Mutations in an antibody Fv against a bacterial nucleotidyl transferase domain protein

The target is a bacterial polymerase nucleotidyl transferase domain-containing protein.

Target sequence: MIDVEKEIQSIADQIIEKYRPEKIILFGSAARGEFTPDSDVDLLIVKKNTPLYGIDRMRELRKLIKRRISADFLVYRPEEMEKRLQMGDPFLRAILAEGKVLYG

Starting Fv, numbered sequentially along each chain: VH: QVQLVQSGAEVKKPGASVKVSCKAFGYTFTNVEIHWVRQAPGQGLEWVGWILMTSGSTRYAQKFQGRVTMTRDTSISTAYMELSRLRSDDTAVYYCARQLKNTVSGADSWGQGTMVTVSS VL: DIQMTQSPSSVSASVGDRVTIACQASQYISRFLNWYQQRPGKAPQLLIYAANRLQSGVPSRFSGSGSGTDFTLTINSLQPEDFATYYCQQSPLFTATFGGGTKLEIK

Co-folded model of the target and the binder:
Amino acid sequence: MIDVEKEIQSIADQIIEKYRPEKIILFGSAARGEFTPDSDVDLLIVKKNTPLYGIDRMRELRKLIKRRISADFLVYRPEEMEKRLQMGDPFLRAILAEGKVLYG
Amino acid sequence: QVQLVQSGAEVKKPGASVKVSCKAFGYTFTNVEIHWVRQAPGQGLEWVGWILMTSGSTRYAQKFQGRVTMTRDTSISTAYMELSRLRSDDTAVYYCARQLKNTVSGADSWGQGTMVTVSS
Amino acid sequence: DIQMTQSPSSVSASVGDRVTIACQASQYISRFLNWYQQRPGKAPQLLIYAANRLQSGVPSRFSGSGSGTDFTLTINSLQPEDFATYYCQQSPLFTATFGGGTKLEIK
Repeated sequence: MIDVEKEIQSIADQIIEKYRPEKIILFGSAARGEFTPDSDVDLLIVKKNTPLYGIDRMRELRKLIKRRISADFLVYRPEEMEKRLQMGDPFLRAILAEGKVLYG
Repeated sequence: QVQLVQSGAEVKKPGASVKVSCKAFGYTFTNVEIHWVRQAPGQGLEWVGWILMTSGSTRYAQKFQGRVTMTRDTSISTAYMELSRLRSDDTAVYYCARQLKNTVSGADSWGQGTMVTVSS
Repeated sequence: DIQMTQSPSSVSASVGDRVTIACQASQYISRFLNWYQQRPGKAPQLLIYAANRLQSGVPSRFSGSGSGTDFTLTINSLQPEDFATYYCQQSPLFTATFGGGTKLEIK
């Protein structure tokens, strides 16, 4: 049985060490303390100097991280995040309203 | 300045329930957890659980699962902790504390504590 | 569950001394560790979060260090108002565990 809290902590620590992001935010059901065995863990990562496309950012991050649970990474540059917030992006606003900042 | 003000001391018999309140002044209820921590006389701190003030989601320490209920009323900026089936070893000061979720932080504001005494 | 072991359980020191308090986690917790000060008859107050970040308003004579399983709190020029009990707390994400406390007595 995998301890989901310990695994999220391990993933965050690896991201901090190997990827050196500006910020990590846990969101979704995990951020509300509502885990199931089938739930993905959702992390928003703010990182300067990333590849242009989000799929490439996610692939880069997955190569760096050893994990034992399903985790989804959403990577934004700081300026992209700010622009989307100014435009009223409802998904990103929800992440900031309910998410738990793990780093930054 | 953030201030948490708790309800007054309680004396209870074993088997009863107690409900402690924690009212916040000087901030809005945005993305915060209210934690409950108790301290038996002469003993250390023991985490009881938290409630997320925006959604009402809760997490309880395993020791208290099934006996504790945390609720809130956002219209009056108040969190509550109710502990049921009280035992003499539940005698303690119960603190509420605020922890921000929108930054890396610890519990940065604490209530004054509520003494709960459980005796025959 | 994670266990937090604090040492020493008590220490006596003089004004001006340097005091170090240790905290050990039973498993790796990265930097998810906080330090609290509790003066007699008062609620705890946050001193340090994320292992080494000083809370606003806390004197610079306080510092924290460590990562992983071994953490320390250091007071570099003990003052009379530092007479208190100090608690470490691991808070990885959703639960929390306090250490047993260290009582600092000033001669």

All structures and outcomes here come from computational prediction, and none from an assay.

The first variant combines heavy Q99→K, heavy K101→L and light F32→K. Originally, heavy Q99 grazes target K100, heavy K101 lies against it and hydrogen bonds to the backbones of target A31, E98 and V101, and light F32 rests on target Q9. Together the mutations help predicted binding, and the variant becomes the template, the design on which further mutations are made. Heavy L101 keeps the K100 packing and the backbone bond to V101. Heavy K99, however, sits near the like charge of target K100, light K32 makes only faint contact, and light Y28 and R31 lose target D13, so the contacts do not explain the gain.

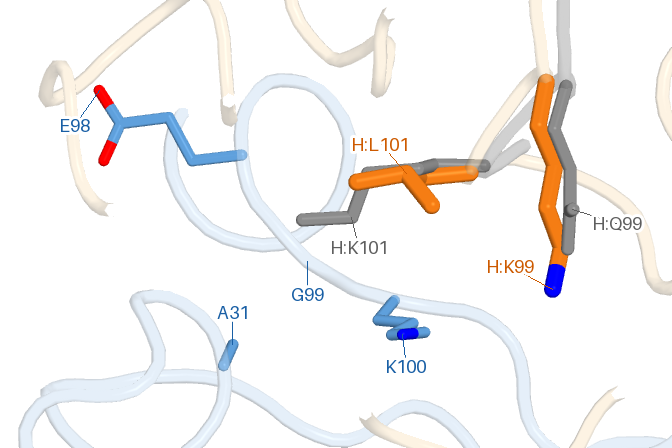
Heavy K101→L and Q99→K, with old side chains in gray, new ones in orange, and target A31, E98, G99 and K100 in blue. The close-ups each come from a single predicted structure, whose polar contacts are dashed; the text follows the consensus of the predictions, so the two can differ.

Heavy S57→G removes a CDR-H2 side chain that hydrogen bonds to target E34 and the backbone of target R32. With it in place, the binder is predicted to roughly match the template, which is kept. Glycine only brushes R32, suggesting that the serine's bonds contribute little.

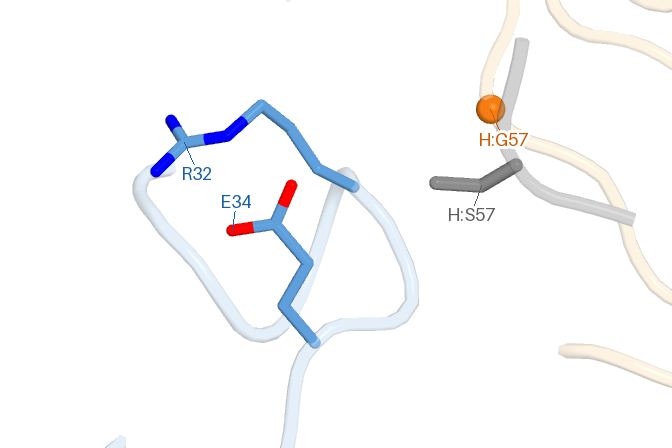
Heavy S57→G beside target R32 and E34.

Light F94→L replaces a CDR-L3 ring lying against E5 and I8 on a target helix. If the binder takes on this mutation, its modelled engagement will likely be preserved, and the template stays. Leucine keeps the packing and backbone bond to E5 but loses I8, so the ring seems dispensable here.

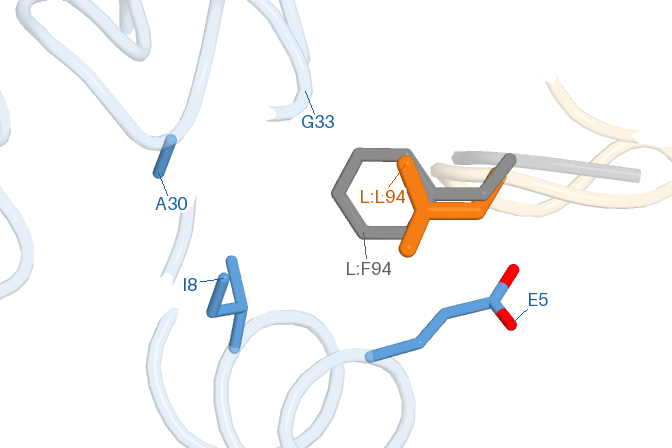
Light F94→L with target E5, I8, A30 and G33.

Heavy S57→N and heavy L101→F alter the serine bonded to target R32 and E34 and the CDR-H3 leucine that meets the target strand at K100 and V101. Applied together, they yield a far looser predicted binder and are dropped. The variant cannot be placed reliably on the target. A ring at heavy 101 may crowd the backbone pairing, though neither mutation is tested alone.

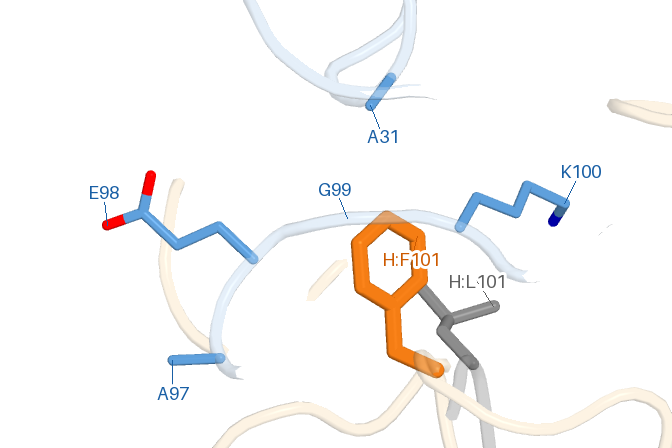
Heavy L101→F with target A31, A97, E98, G99 and K100.

The next variant carries heavy R59→G, heavy L101→P and light F94→L. The old residues respectively graze target G33, pair with target V101, and rest on target E5 and I8. Once mutated, the binder is expected to bind much more loosely, so the template stands. No dependable bound structure emerges. Proline lacks an amide hydrogen and restricts the backbone, which could break the strand pairing, but losing the arginine may also matter.

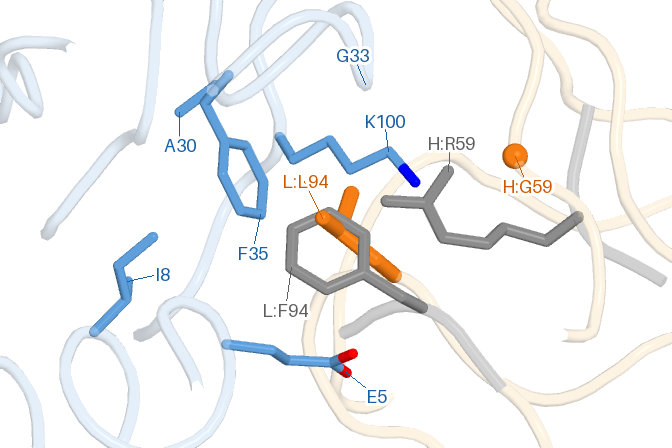
Light F94→L and heavy R59→G with target E5, I8, A30, G33, F35 and K100.

Heavy S55→W comes with light K32→S and light L93→K. Heavy S55 skims target R32 and E34, light K32 skims target Q9 and D13, and light L93 nestles against target E5, I8 and L102. The combination hurts predicted binding and is set aside. Heavy W55 lies on target R32 and E98, light K93 forms a salt bridge to D13 but leaves E5 and I8, and light S32 has no lasting contact. Putting a charge beside hydrophobic I8 and L102 may cost more than the new contacts return.

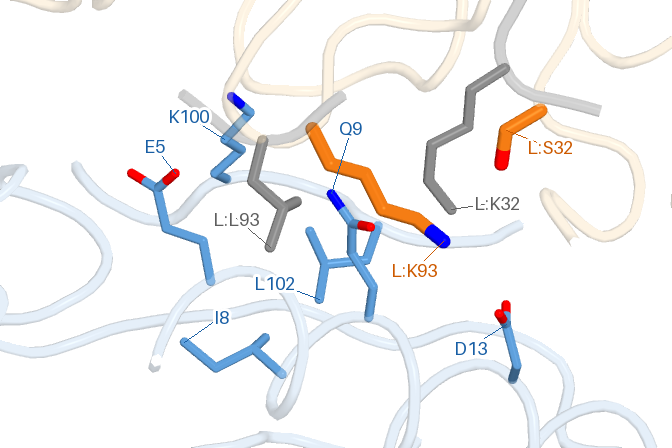
Light L93→K and K32→S with target E5, I8, Q9, D13, K100 and L102.

Heavy L52→V, heavy S55→K and light K32→R change a leucine resting on target R32 and the two residues that skim the target nearby and at Q9 and D13. With these in place, the modelled binder appears about level with the template, which remains. Light R32 gains a hydrogen bond to target Q9 and a salt bridge to D13. Heavy V52 loses target R32 while heavy K55 picks it up, so gains and losses may cancel.

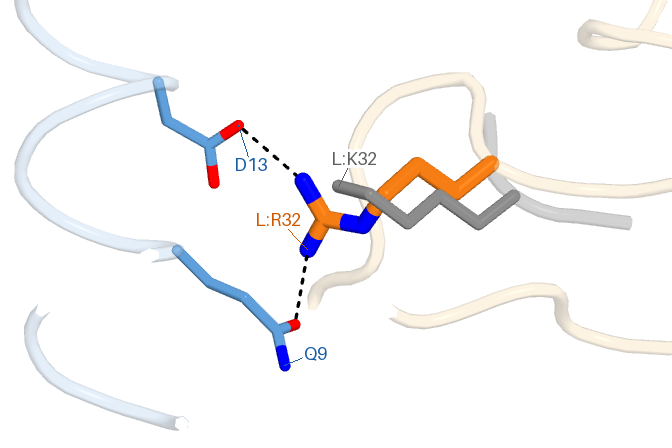
Light K32→R with target Q9 and D13.

Heavy N102→T changes a residue in marginal contact with target V101, and light F94→L again removes the ring from target E5 and I8. If the binder takes on both, its predicted engagement is severely impaired, and neither is kept. The new contacts cannot be assigned with confidence. Since light F94→L alone is about neutral, suspicion falls on heavy N102→T or the combination. A β-branched residue might distort the loop next to the strand pairing.

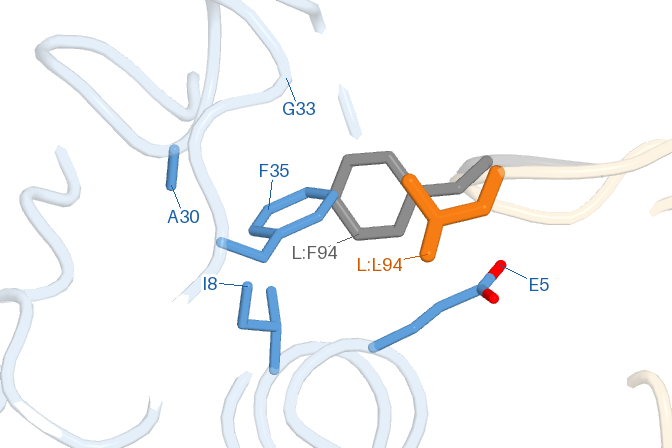
Light F94→L with target E5, I8, A30, G33 and F35.

Heavy L101→Y changes only the leucine that lies against target K100 and pairs with V101. It yields a far looser predicted binder, with no trustworthy placement on the target, and leucine is retained. This position alone can therefore undo the modelled interface. The likely reason is that the site accepts leucine or a slender lysine but has no room for an aromatic ring.

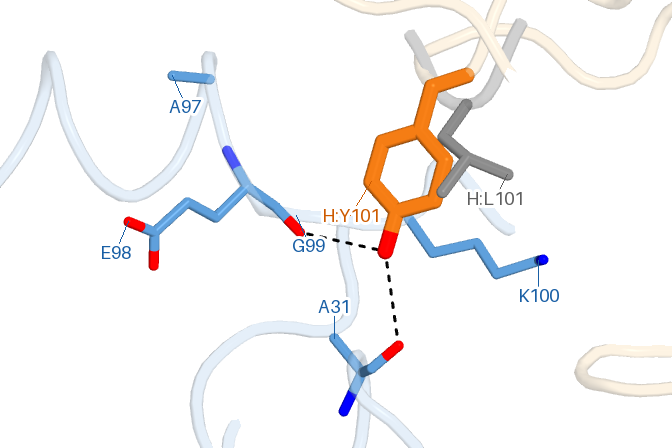
Heavy L101→Y with target A31, A97, E98, G99 and K100.

Heavy S55→A and heavy G106→P replace a serine at the fringe of target R32 and E34 and a CDR-H3 glycine with no stable target contact. Once they are made, the binder is predicted to bind more tightly, and it becomes the template. Heavy A55 settles against R32 and light L93 gains a backbone bond to target Q9. Heavy K99 is no longer close to target K100, although heavy S57 loses E34 and heavy V104 loses target L102. The proline stays off the target and may stiffen the loop, but either mutation could be responsible.

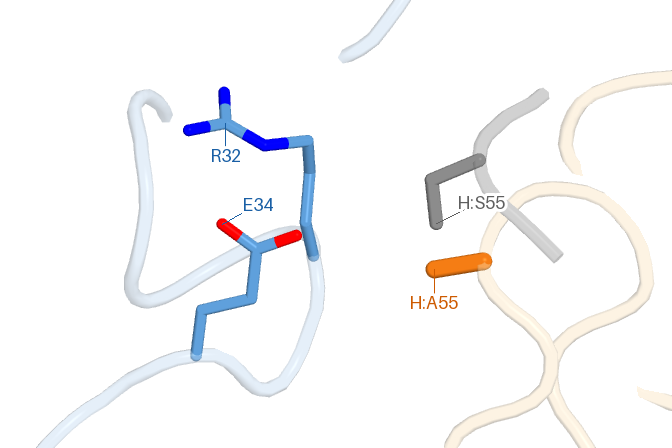
Heavy S55→A with target R32 and E34.

Heavy F29→D in CDR-H1 and heavy L100→D in CDR-H3 replace hydrophobic residues, neither in steady contact with the target. The pair helps computed binding and joins the template. The aspartates make no steady contact either, and heavy N31 loses a bond to the backbone of target E98. The contacts offer no explanation, leaving loop shape or overall charge as possibilities.

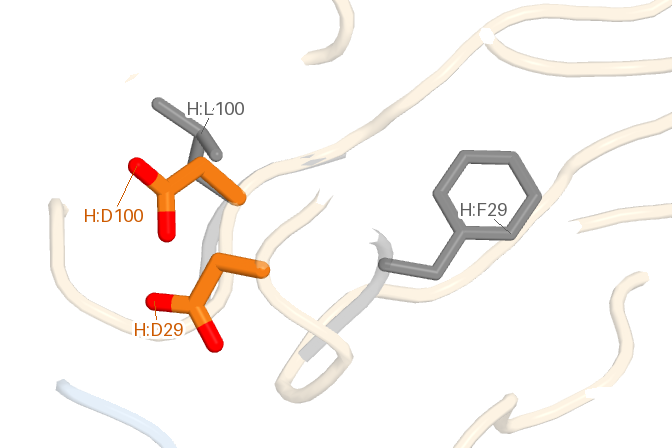
Heavy F29→D and L100→D, with the old binder laid onto the new pose and no target residue near enough to draw.

Heavy S105→V changes another CDR-H3 residue without a persistent target contact. With it in place, the binder is predicted to outbind the template, and the mutation is carried forward. Valine adds no contact, so its effect is presumably indirect, perhaps through restricting the loop.

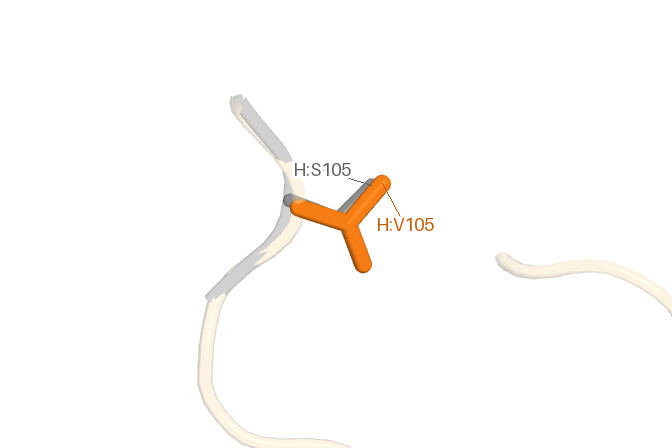
Heavy S105→V, with no target residue near enough to draw.

Heavy L101→R and light L93→K put positive charges where leucines meet target K100 and target I8, Q9 and L102, respectively. If the binder takes on both, its engagement is expected to be greatly impaired, so the template is unchanged. The bound arrangement is too uncertain to read. Arginine's broad charged tip may fit beside K100 less well than the original lysine, and light K93 may again suit its hydrophobic neighbors poorly, but the effects are not separated.

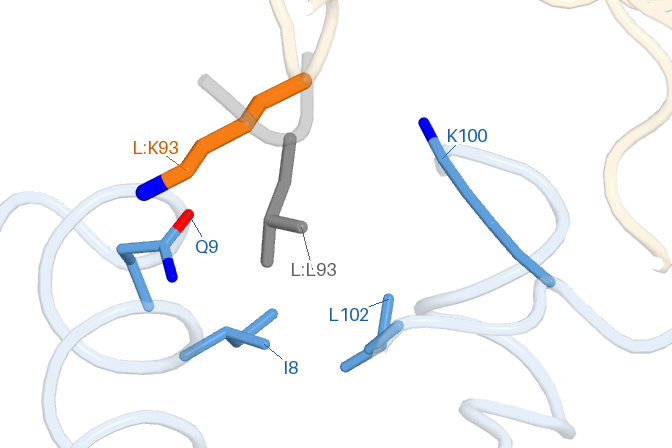
Light L93→K, laid onto the earlier design's pose, with target I8, Q9, K100 and L102.

Heavy L52→F enlarges the CDR-H2 side chain resting on target R32. Applied to the template, it yields a much looser predicted binder and is not kept. Phenylalanine still lies against R32, so the contacts do not account for the drop. Because valine is tolerated here alongside other mutations, excess bulk is a plausible cause.

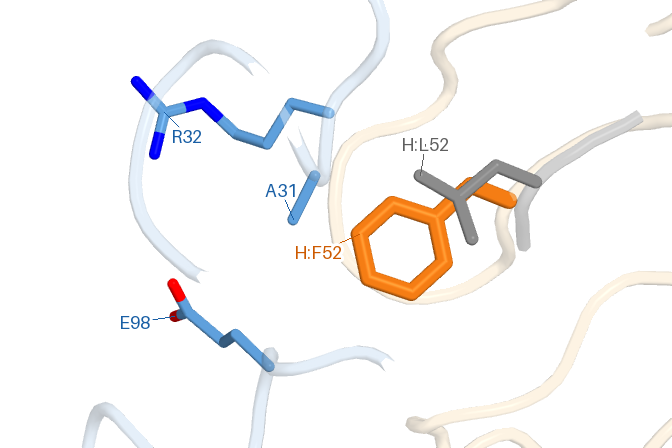
Heavy L52→F with target A31, R32 and E98.

Heavy T54→S, D100→P and P106→G change three residues that lack steady target contacts. Once they are introduced, the binder is predicted to bind more loosely, and the template stays. The replacements do not engage the target either. Moving a proline within CDR-H3 may unsettle its shape, though no single mutation can be blamed.

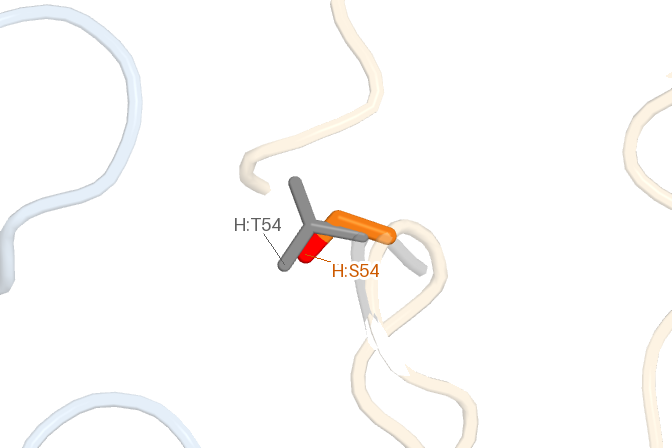
Heavy T54→S, with no target residue near enough to draw.

The best design carries heavy F29→D, S55→A, Q99→K, L100→D, K101→L, S105→V and G106→P, plus light F32→K. Its predicted binding is far better than that of the starting Fv, and its interface is modelled with moderate confidence.

Final Fv: VH: QVQLVQSGAEVKKPGASVKVSCKAFGYTDTNVEIHWVRQAPGQGLEWVGWILMTAGSTRYAQKFQGRVTMTRDTSISTAYMELSRLRSDDTAVYYCARKDLNTVVPADSWGQGTMVTVSS VL: DIQMTQSPSSVSASVGDRVTIACQASQYISRKLNWYQQRPGKAPQLLIYAANRLQSGVPSRFSGSGSGTDFTLTINSLQPEDFATYYCQQSPLFTATFGGGTKLEIK

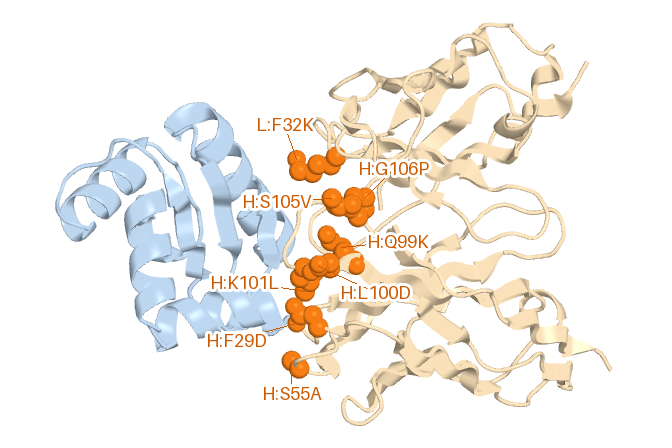
The final complex, with the target in pale blue, the binder in pale orange and side chains that differ from the start as orange spheres.

The predictions favor a binder that pairs with the target strand from K100 to Y103. Leucine suits heavy 101, where it packs against target K100 and bonds backbone to backbone with V101. Around it, acidic heavy E33 forms a salt bridge to target K100, hydrophobic heavy V104 covers target V101 and Y103, and polar heavy N31 bonds to the backbone of target A97 and G99, although no variant tests these three.

Along the target helix from E5 to D13, the favored design has leucine at light 93 against target I8, Q9 and L102, a hydrophobic phenylalanine or leucine at light 94, and a basic residue at light 32 facing D13. At target R32 it uses modest aliphatic side chains, heavy L52 and A55, while the hydroxyl of heavy S57 appears optional. Residues off the interface count too: heavy V105 helps predicted binding on its own, and heavy D29, D100 and P106 arrive in favorable combinations.

The clearest things to avoid are tyrosine at heavy 101 and phenylalanine at heavy 52. On evidence from combinations only, the predictions also disfavor phenylalanine, proline or arginine at heavy 101, threonine at heavy 102, lysine at light 93, and moving the proline from heavy 106 to 100.